# Nanobody design against a Methylobacterium YcfA family protein

The target is a YcfA family protein from Methylobacterium, and the sequence used may be one domain of it. The site spans a helix, the strands that follow it and the nearby loops. The binder is a 120-residue nanobody (VHH).

Target sequence: MAPKQRSRKTRDVLSMLAKDGWFVARKGPGDHVQYKHPTKPGKVTVDGGASEIPTGTLHNIYRQAGWEW

Starting nanobody: QVQLQESGGGLVQPGGSLRLSCAASGSIFIILASGWYRQTPGNQRELVATIAGNGTAKYADSLKGRFTISRENAENTVYLQMNSLKPEDTAIYYCKYEFLDDGYRAELYWGQGTQVTVSS

A model of the two together, with the target as the first chain:
């Protein structure tokens, strides 16, 4: 059985945000896009210009989105 | 670029049904939300129904139970099934898409509008 791993691919993270109901709130500097959720507090920012997300940044996205790490 | 193609409007008798569709084509990575709005002369566009990327549908209160929004992911098409139509449903219906393109840029597009007329 393969160990459980979180995808670091930007497209997968964006797909997860869409599936959880996050929507675009504003565009930030460069390719950064800020997302909000209708019932969750806070904001999630993703760099759309990178094909992969560093693990530390991914951990912060999970925390901001309220997902289990 | 993205193009929207609306269809399904027209003239129908009271109590009748229509199914509107709006197909999006072009550089679309993921649809964040899509939906339908309507407008009568002299008034603002009003929400009819939306469907979010997670499949959650939202309806204007007065239309609940008569209209159903759905989406087909394989064709990037949103549908509005309108049943038990009344003369007050007469309006121009606009589809709207919010999506990320293949470069992950946020985009918002409105359709051209399609006339729905409910009359004897």
């Amino acid at each position: 059985m393969a160990p459980k791993q979180r995808s670091r691919k930007t497209r997968d993270v964006l797909s997860m945000l869409a599936k959880d109901g996050w929507f675009v709130a504003r565009k930030g500097p460069g390719d950064h896009v800020q997302y909000k959720h209708p019932t969750k507090p806070g904001k999630v920012t993703v760099d759309g210009g990178a094909s992969e997300i560093p693990t530390g940044t991914l951990h912060n996205i999970y925390r901001q989105a309220g997902w289990e790490w | 670029q993205v193009q929207l193609q609306e269809s399904g409007g027209g003239l129908v008798q009271p109590g009748g049904s229509l199914r509107l569709s709006c197909a999006a084509s072009g550089s679309i990575f993921i649809i964040l939300a899509s939906g339908w709005y309507r407008q009568t002369p002299g008034n603002q566009r009003e929400l009819v129904a939306t469907i979010a990327g997670n499949g959650t549908a939202k309806y204007a209160d007065s239309l609940k139970g008569r209209f159903t929004i759905s989406r087909e992911n394989a064709e990037n098409t949103v549908y509005l099934q309108m049943n038990s139509l009344k003369p007050e449903d007469t309006a121009i219906y606009y589809c709207k898409y919010e999506f990320l393109d293949d470069g992950y840029r946020a985009e918002l597009y409105w359709g051209q509008g399609t006339q729905v007329t409910v009359s004897s």

Numbering runs sequentially along each chain rather than by an antibody scheme. All structures here are computed, and whether a change helps or hurts binding is a prediction that no experiment has checked.

In the starting model, binder F29, I30, L32, L100 and Y104 cover the target helix between T10 and A18, with Y104 also reaching target G48. Binder N54 sits at the helix's end, and binder A106 rests on target V24. Every change is made in the binder, on the running best, which begins as this design.

## The helix and the adjoining strand

The first variant combines I to T at position 30 with G to I at position 53, and it ranks lower. Binder I30 lies against target S15 and A18, while G53 only grazes A18 and K19. The variant cannot be placed with confidence, so its contacts are unknown. A more polar residue on the helix or crowding at its end could be responsible.

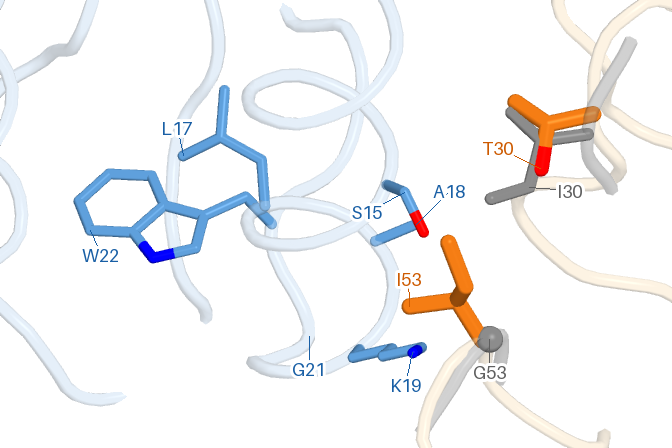
I to T at position 30 and G to I at position 53, overlaid on the earlier pose near target S15, A18 and K19, with old side chains gray, new ones orange and target residues blue. The close-ups each come from a single predicted structure, whose polar contacts are dashed; some don't hold up in repeat predictions, and the text doesn't count them.

With G to S at position 53 and E to Q at position 98, the modelled interaction gets much stronger. Binder S53 forms a hydrogen bond to the backbone of target A18. Where E98 had no steady contact, Q98 lies against target V24 and hydrogen-bonds to its backbone, plausibly because an amide can donate a hydrogen bond and a carboxylate cannot. Binder T56 and K58 also reach target P38, while F29 and Y104 give up some contacts. Both changes enter the running best.

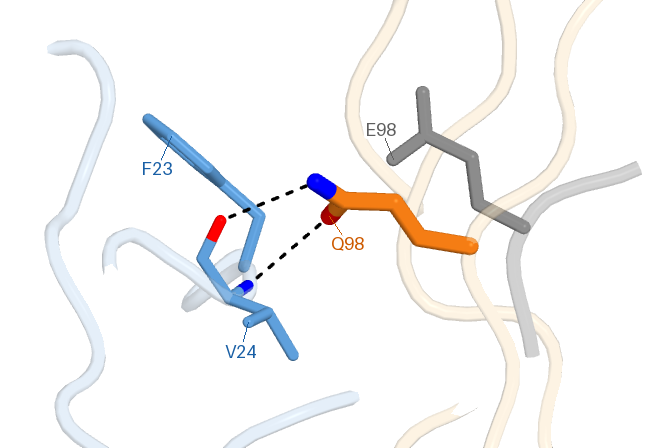
E to Q at position 98, beside target F23 and V24.

I to V at position 30 together with N to R at position 54 is far inferior by the score. In the running best, binder N54 nestles against target D20 and G21 and hydrogen-bonds to the D20 backbone. Arginine may be too long for this turn, and valine offers the helix less surface, but no reliable pose emerges to test either idea.

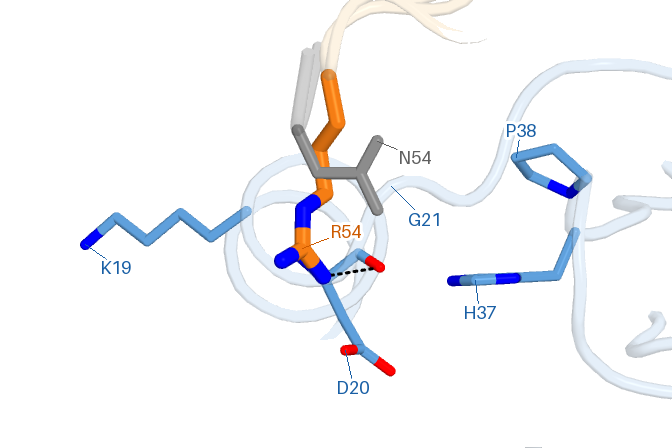
N to R at position 54, near target K19, D20 and G21.

Q back to E at position 98, paired with L to E at position 108, is predicted to be deleterious. Binder E98 loses the hydrogen bond and packing at target V24, and E108 makes no steady contact where leucine brushed target K27. The contacts with target P38 vanish and the earlier ones of F29 and Y104 return, suggesting that Q98 influences how the whole nanobody sits.

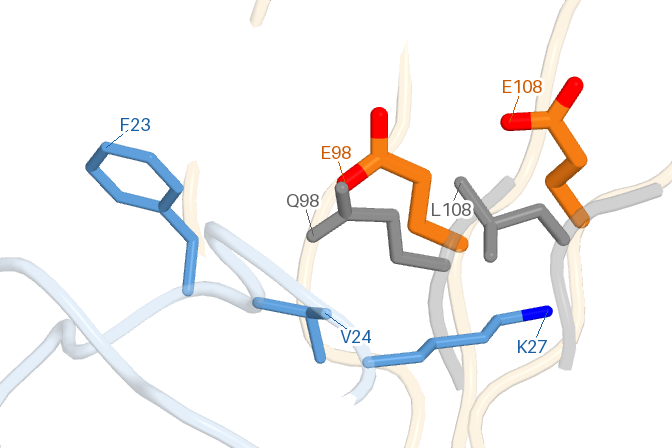
Q to E at position 98 and L to E at position 108, with target F23, V24 and K27.

The calculation strongly disfavors Q to M at position 98 with L to H at position 100. Binder M98 contacts target F23 and V24 but lacks the backbone hydrogen bond, and K58 leaves target P38. Binder H100 keeps leucine's contact with target L14 and adds a hydrogen bond to Y35. The new contacts apparently cannot offset losing the glutamine, placing a polar ring against L14, or both.

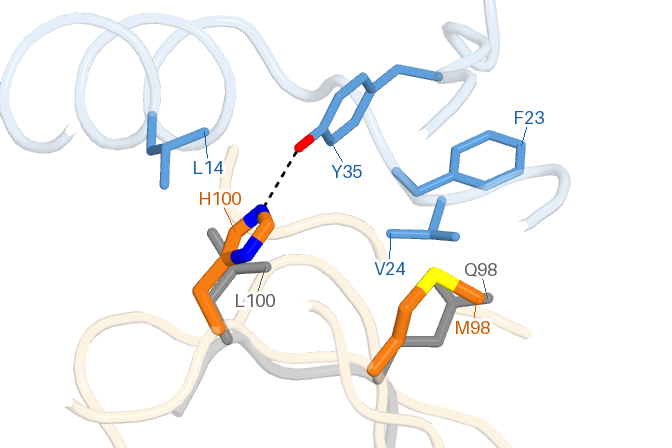
Q to M at position 98 and L to H at position 100, among target L14, F23, V24 and Y35.

## Around target A18 and K27

A variant carrying L to V at position 32 and L to W at position 108 ranks much lower. The shorter binder V32 touches target F23 instead of A18, and W108 lands on target V24. Binder S53 loses its hydrogen bond to A18, and A106 leaves target V33. Either change in size could have shifted the loops.

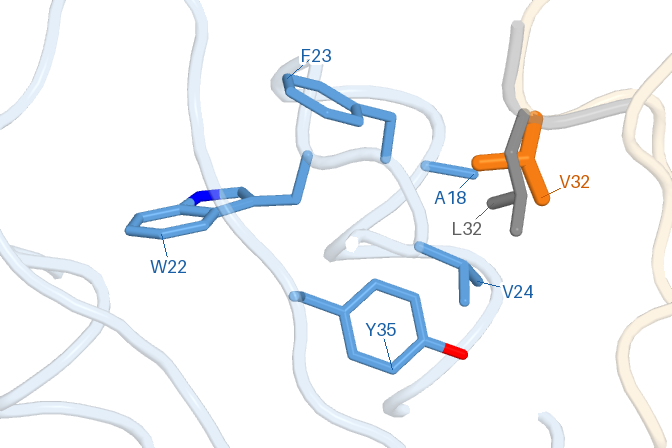
L to V at position 32, near target A18, F23 and V24.

The modelled interaction gets much weaker with I to L at position 30 and Q to S at position 98. Binder L30 keeps target S15 and A18 and adds L14. Binder S98, however, makes no steady contact, and T56 and K58 again leave target P38. Serine is probably too short to reach the V24 backbone, though the leucine may share the cost.

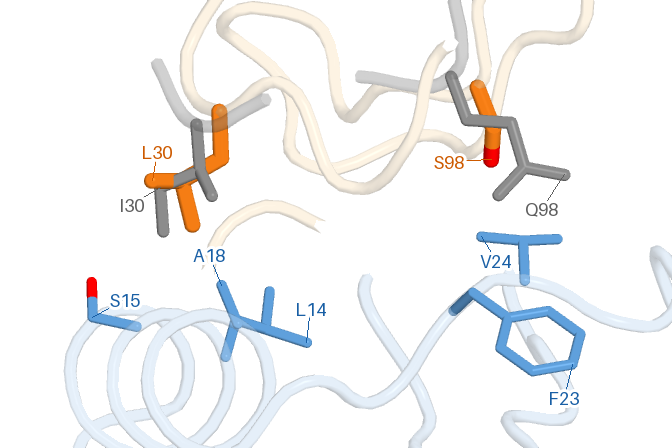
I to L at position 30 and Q to S at position 98, with target L14, S15, A18 and V24.

S to V at position 53 plus E to P at position 107 is predicted to be strongly deleterious. Valine has no hydroxyl to bond with the target A18 backbone, and proline restricts CDR3 at a residue that only skimmed target K27. The model finds no dependable pose, so either explanation remains conjecture.

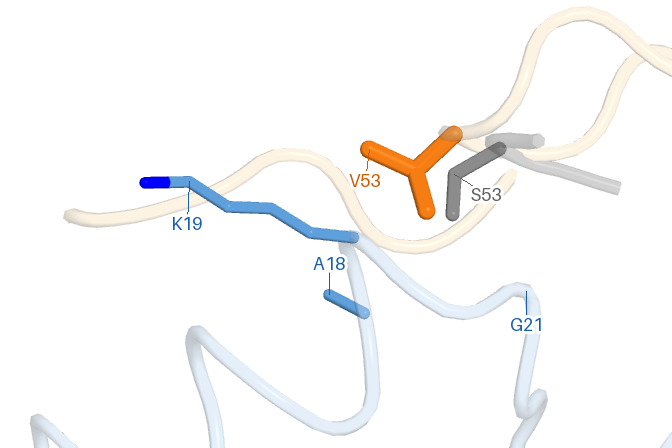
S to V at position 53, next to target A18, K19 and G21.

L to F at position 32 and L to Y at position 108 give a variant that is inferior by the score. Binder F32 spreads from target A18 onto L17, W22, F23, V24 and Y35, while Y108 hardly meets V24. Meanwhile binder T56 and K58 lose target P38. The ring may gain its contacts by pushing the nanobody out of position.

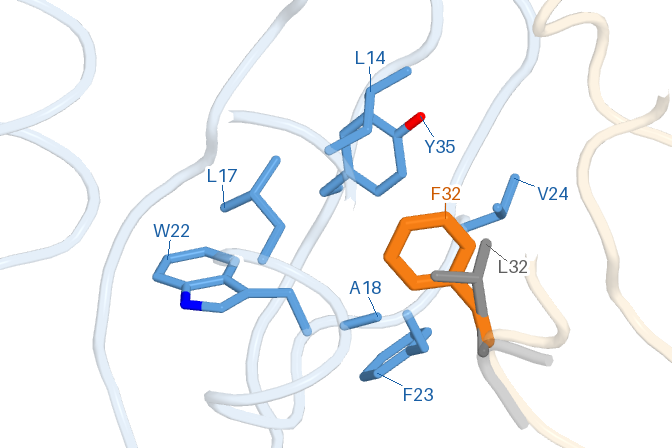
L to F at position 32, surrounded by target L17, A18, W22, F23, V24 and Y35.

L to A at position 108, on its own, is predicted to be neutral, and the running best keeps its leucine. Only a glancing contact with target K27 disappears. This side chain seems to contribute little, although larger or charged replacements could still do harm.

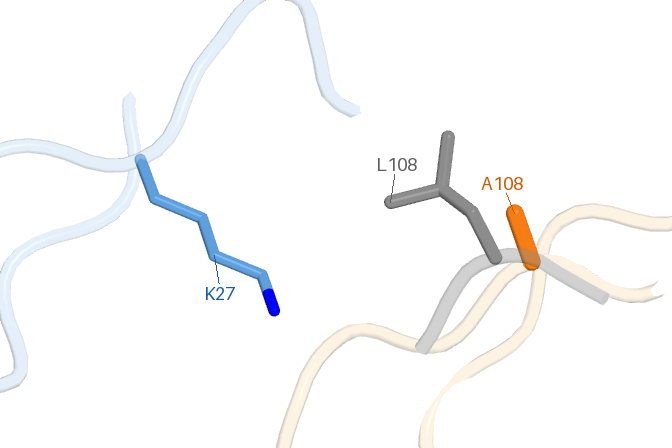
L to A at position 108, near target K27.

## CDR2 and the target loops

A to T at position 52 with T to F at position 56 ranks higher, and the pair joins the running best. Binder T52 keeps target P38 and adds G21, while F56 takes over threonine's contact with P38. Aromatic rings stack well on proline, which may outweigh binder K58 losing its hydrogen bond to P38 and N54 losing its packing on target D20 and G21.

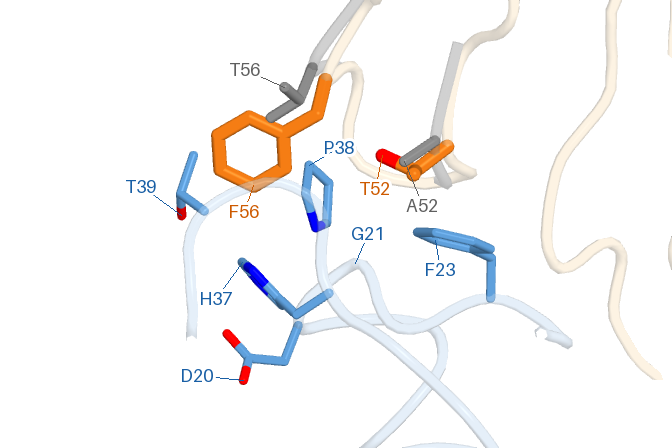
A to T at position 52 and T to F at position 56, with target G21, P38 and T39.

The calculation disfavors F to G at position 29 combined with S to E at position 53. Glycine removes the binder ring that rested on target R11. Binder E53 stays only loosely near target A18 and K19, without serine's hydrogen bond. Either loss could matter, and the neighboring lysine yields no modelled salt bridge.

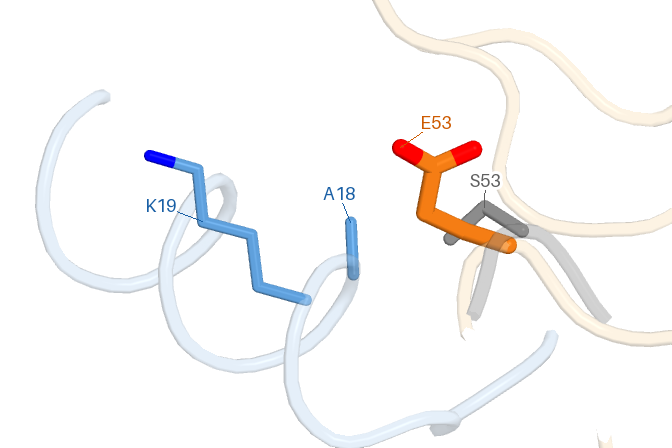
S to E at position 53, beside target A18 and K19.

Reverting T to A at position 52 and S to G at position 53 leaves the score about level, so the running best stands. Both binder residues now make only faint contact, and the hydrogen bond to target A18 goes, while N54 regains its packing on target D20 and G21. This suggests that Q98 and F56 supply much of the predicted gain so far.

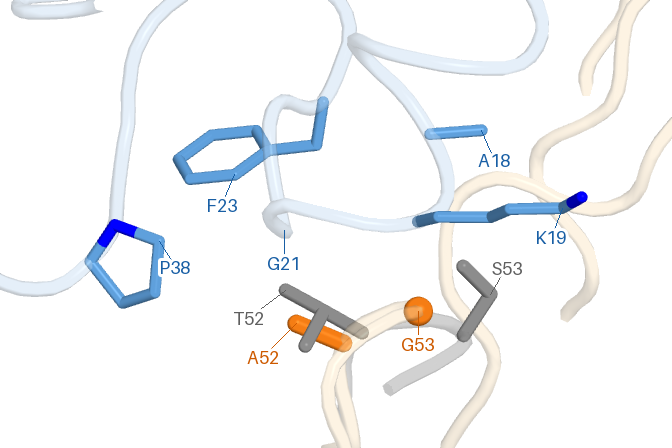
T to A at position 52 and S to G at position 53, near target A18, G21 and P38.

## CDR3 and the rim of the site

The single change A to P at position 106 is predicted to be beneficial and is carried forward. Binder A106 had a backbone hydrogen bond to target K27 and touched V33. Proline gives up that bond but fits against target V24, K27 and V33, while binder F29 regains target L14 and L32 reaches V24. Its compact ring probably suits this patch and may also stiffen CDR3.

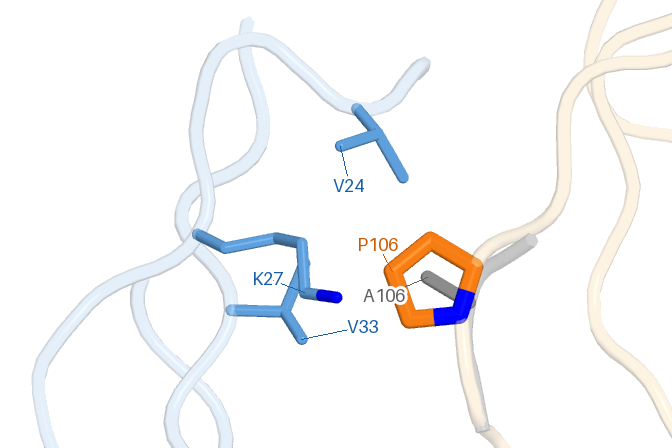
A to P at position 106, against target V24, K27 and V33.

L to V at position 32 alongside L to W at position 100 ranks far lower. These binder leucines cover target A18 and V24, and target L14, respectively. Shrinking one may leave a gap and enlarging the other may cause crowding, but the pose is too uncertain to tell.

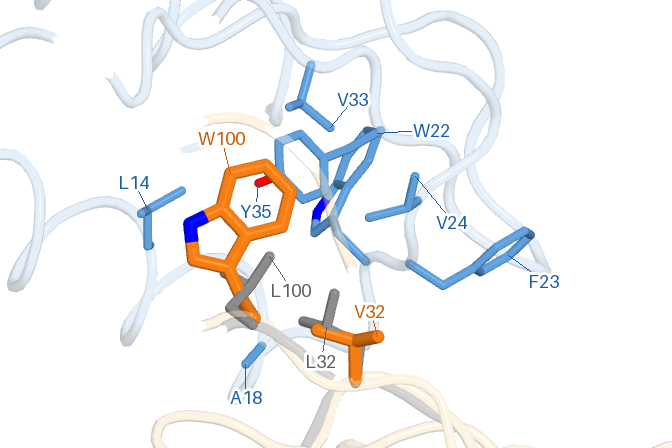
L to W at position 100 and L to V at position 32, overlaid on the earlier pose near target L14, A18 and V24.

With N to L at position 54 and F to Y at position 56, the modelled interaction weakens sharply. Binder L54 touches target D20 and G21 but loses asparagine's hydrogen bonds to the K19 and D20 backbone. Binder Y56 keeps target H37 and P38 and adds T39, while T52 slips off G21. Both the missing amide and the added hydroxyl are plausible causes.

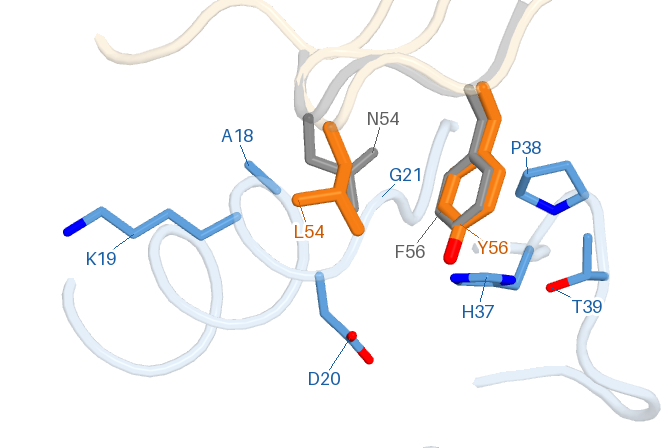
F to Y at position 56 and N to L at position 54, with target K19, D20, G21, H37, P38 and T39.

T to L at position 52 with F to T at position 99 is superior by the score and becomes the running best. Binder L52 extends to target F23 while keeping G21 and P38, so it probably fills this nonpolar space better. The hydrogen bonds from binder S53 to target A18 and from N54 to K19 disappear. Position 99 makes no steady contact before or after, though an indirect effect is possible.

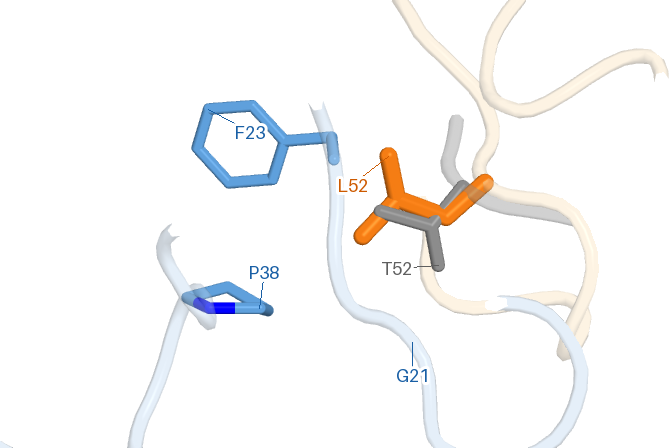
T to L at position 52, between target G21, F23 and P38.

F to W at position 29 and P to W at position 106 are together predicted to be deleterious. Binder W29 keeps target R11 and L14, but W106 retains only V24, losing K27 and V33. Binder I30 also leaves target L14, and L32 leaves V24. Tryptophan may be too bulky for the patch that proline occupies.

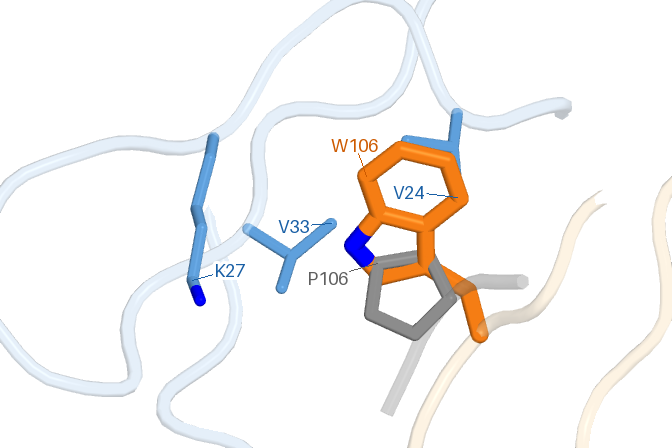
P to W at position 106, near target V24, K27 and V33.

F to Q at position 29 with F to Y at position 56 is strongly disfavored by the calculation. Binder Q29 loses target R11 and L14, and its neighbor I30 comes away from S15 and A18. Binder Y56 touches target P38 and T39 just as phenylalanine did. The contacts point to CDR1 releasing the helix, although tyrosine appears in both poorly ranked variants that replace F56.

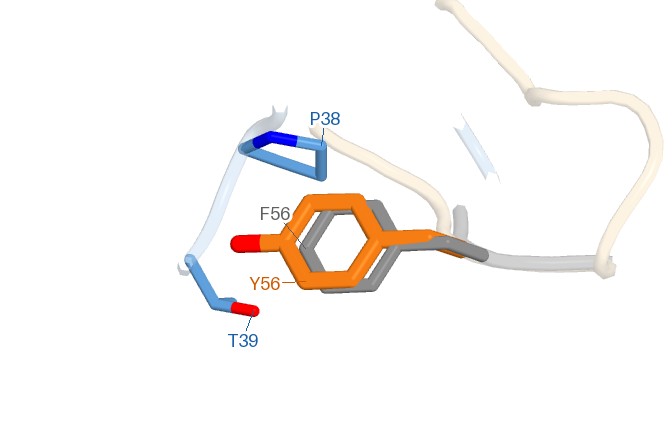
F to Y at position 56, beside target P38 and T39.

## The whole interface

The overall best design carries L52, S53, F56, Q98, T99 and P106. It ranks far higher than the start, and its interface is predicted with confidence.

Final nanobody: QVQLQESGGGLVQPGGSLRLSCAASGSIFIILASGWYRQTPGNQRELVATILSNGFAKYADSLKGRFTISRENAENTVYLQMNSLKPEDTAIYYCKYQTLDDGYRPELYWGQGTQVTVSS

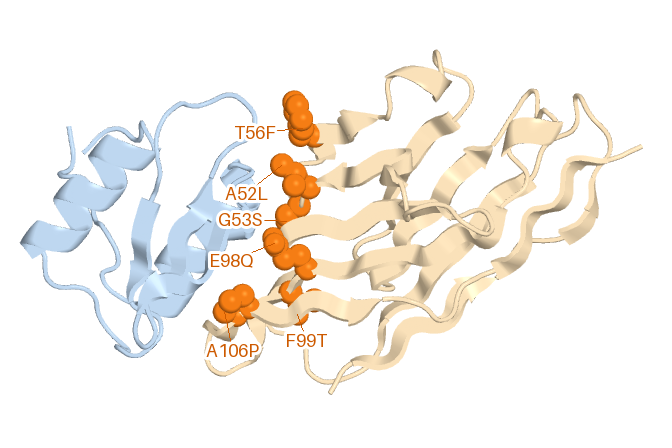
The final complex, with the target pale blue, the binder pale orange and side chains that differ from the start as orange spheres.

## What the target wants from a binder

The predictions favor a largely nonpolar interface with a well-placed hydrogen bond to the target V24 backbone. Binder Q98 supplies that bond, and variants with glutamate, methionine or serine there all rank lower. Proline at binder position 106, the only improvement isolated as a single change, covers target V24, K27 and V33.

Along the target helix, the calculation favors keeping binder F29, I30, L32 and L100. Y104 also lies there but is never varied. In CDR2, it favors leucine at position 52 between target G21, F23 and P38, and phenylalanine at position 56 on P38. Position 53 appears to need a small residue, serine or glycine, and position 54 its asparagine. Position 108 tolerates alanine.

The predictions argue against bulky or branched residues at position 53, resizing the leucines at 32 and 100, removing the ring at 29, tyrosine at 56 and tryptophan at 106. These warnings come from paired changes, so each is tentative. Extra contacts often accompany a lower rank when existing ones at target V24 or P38 are lost.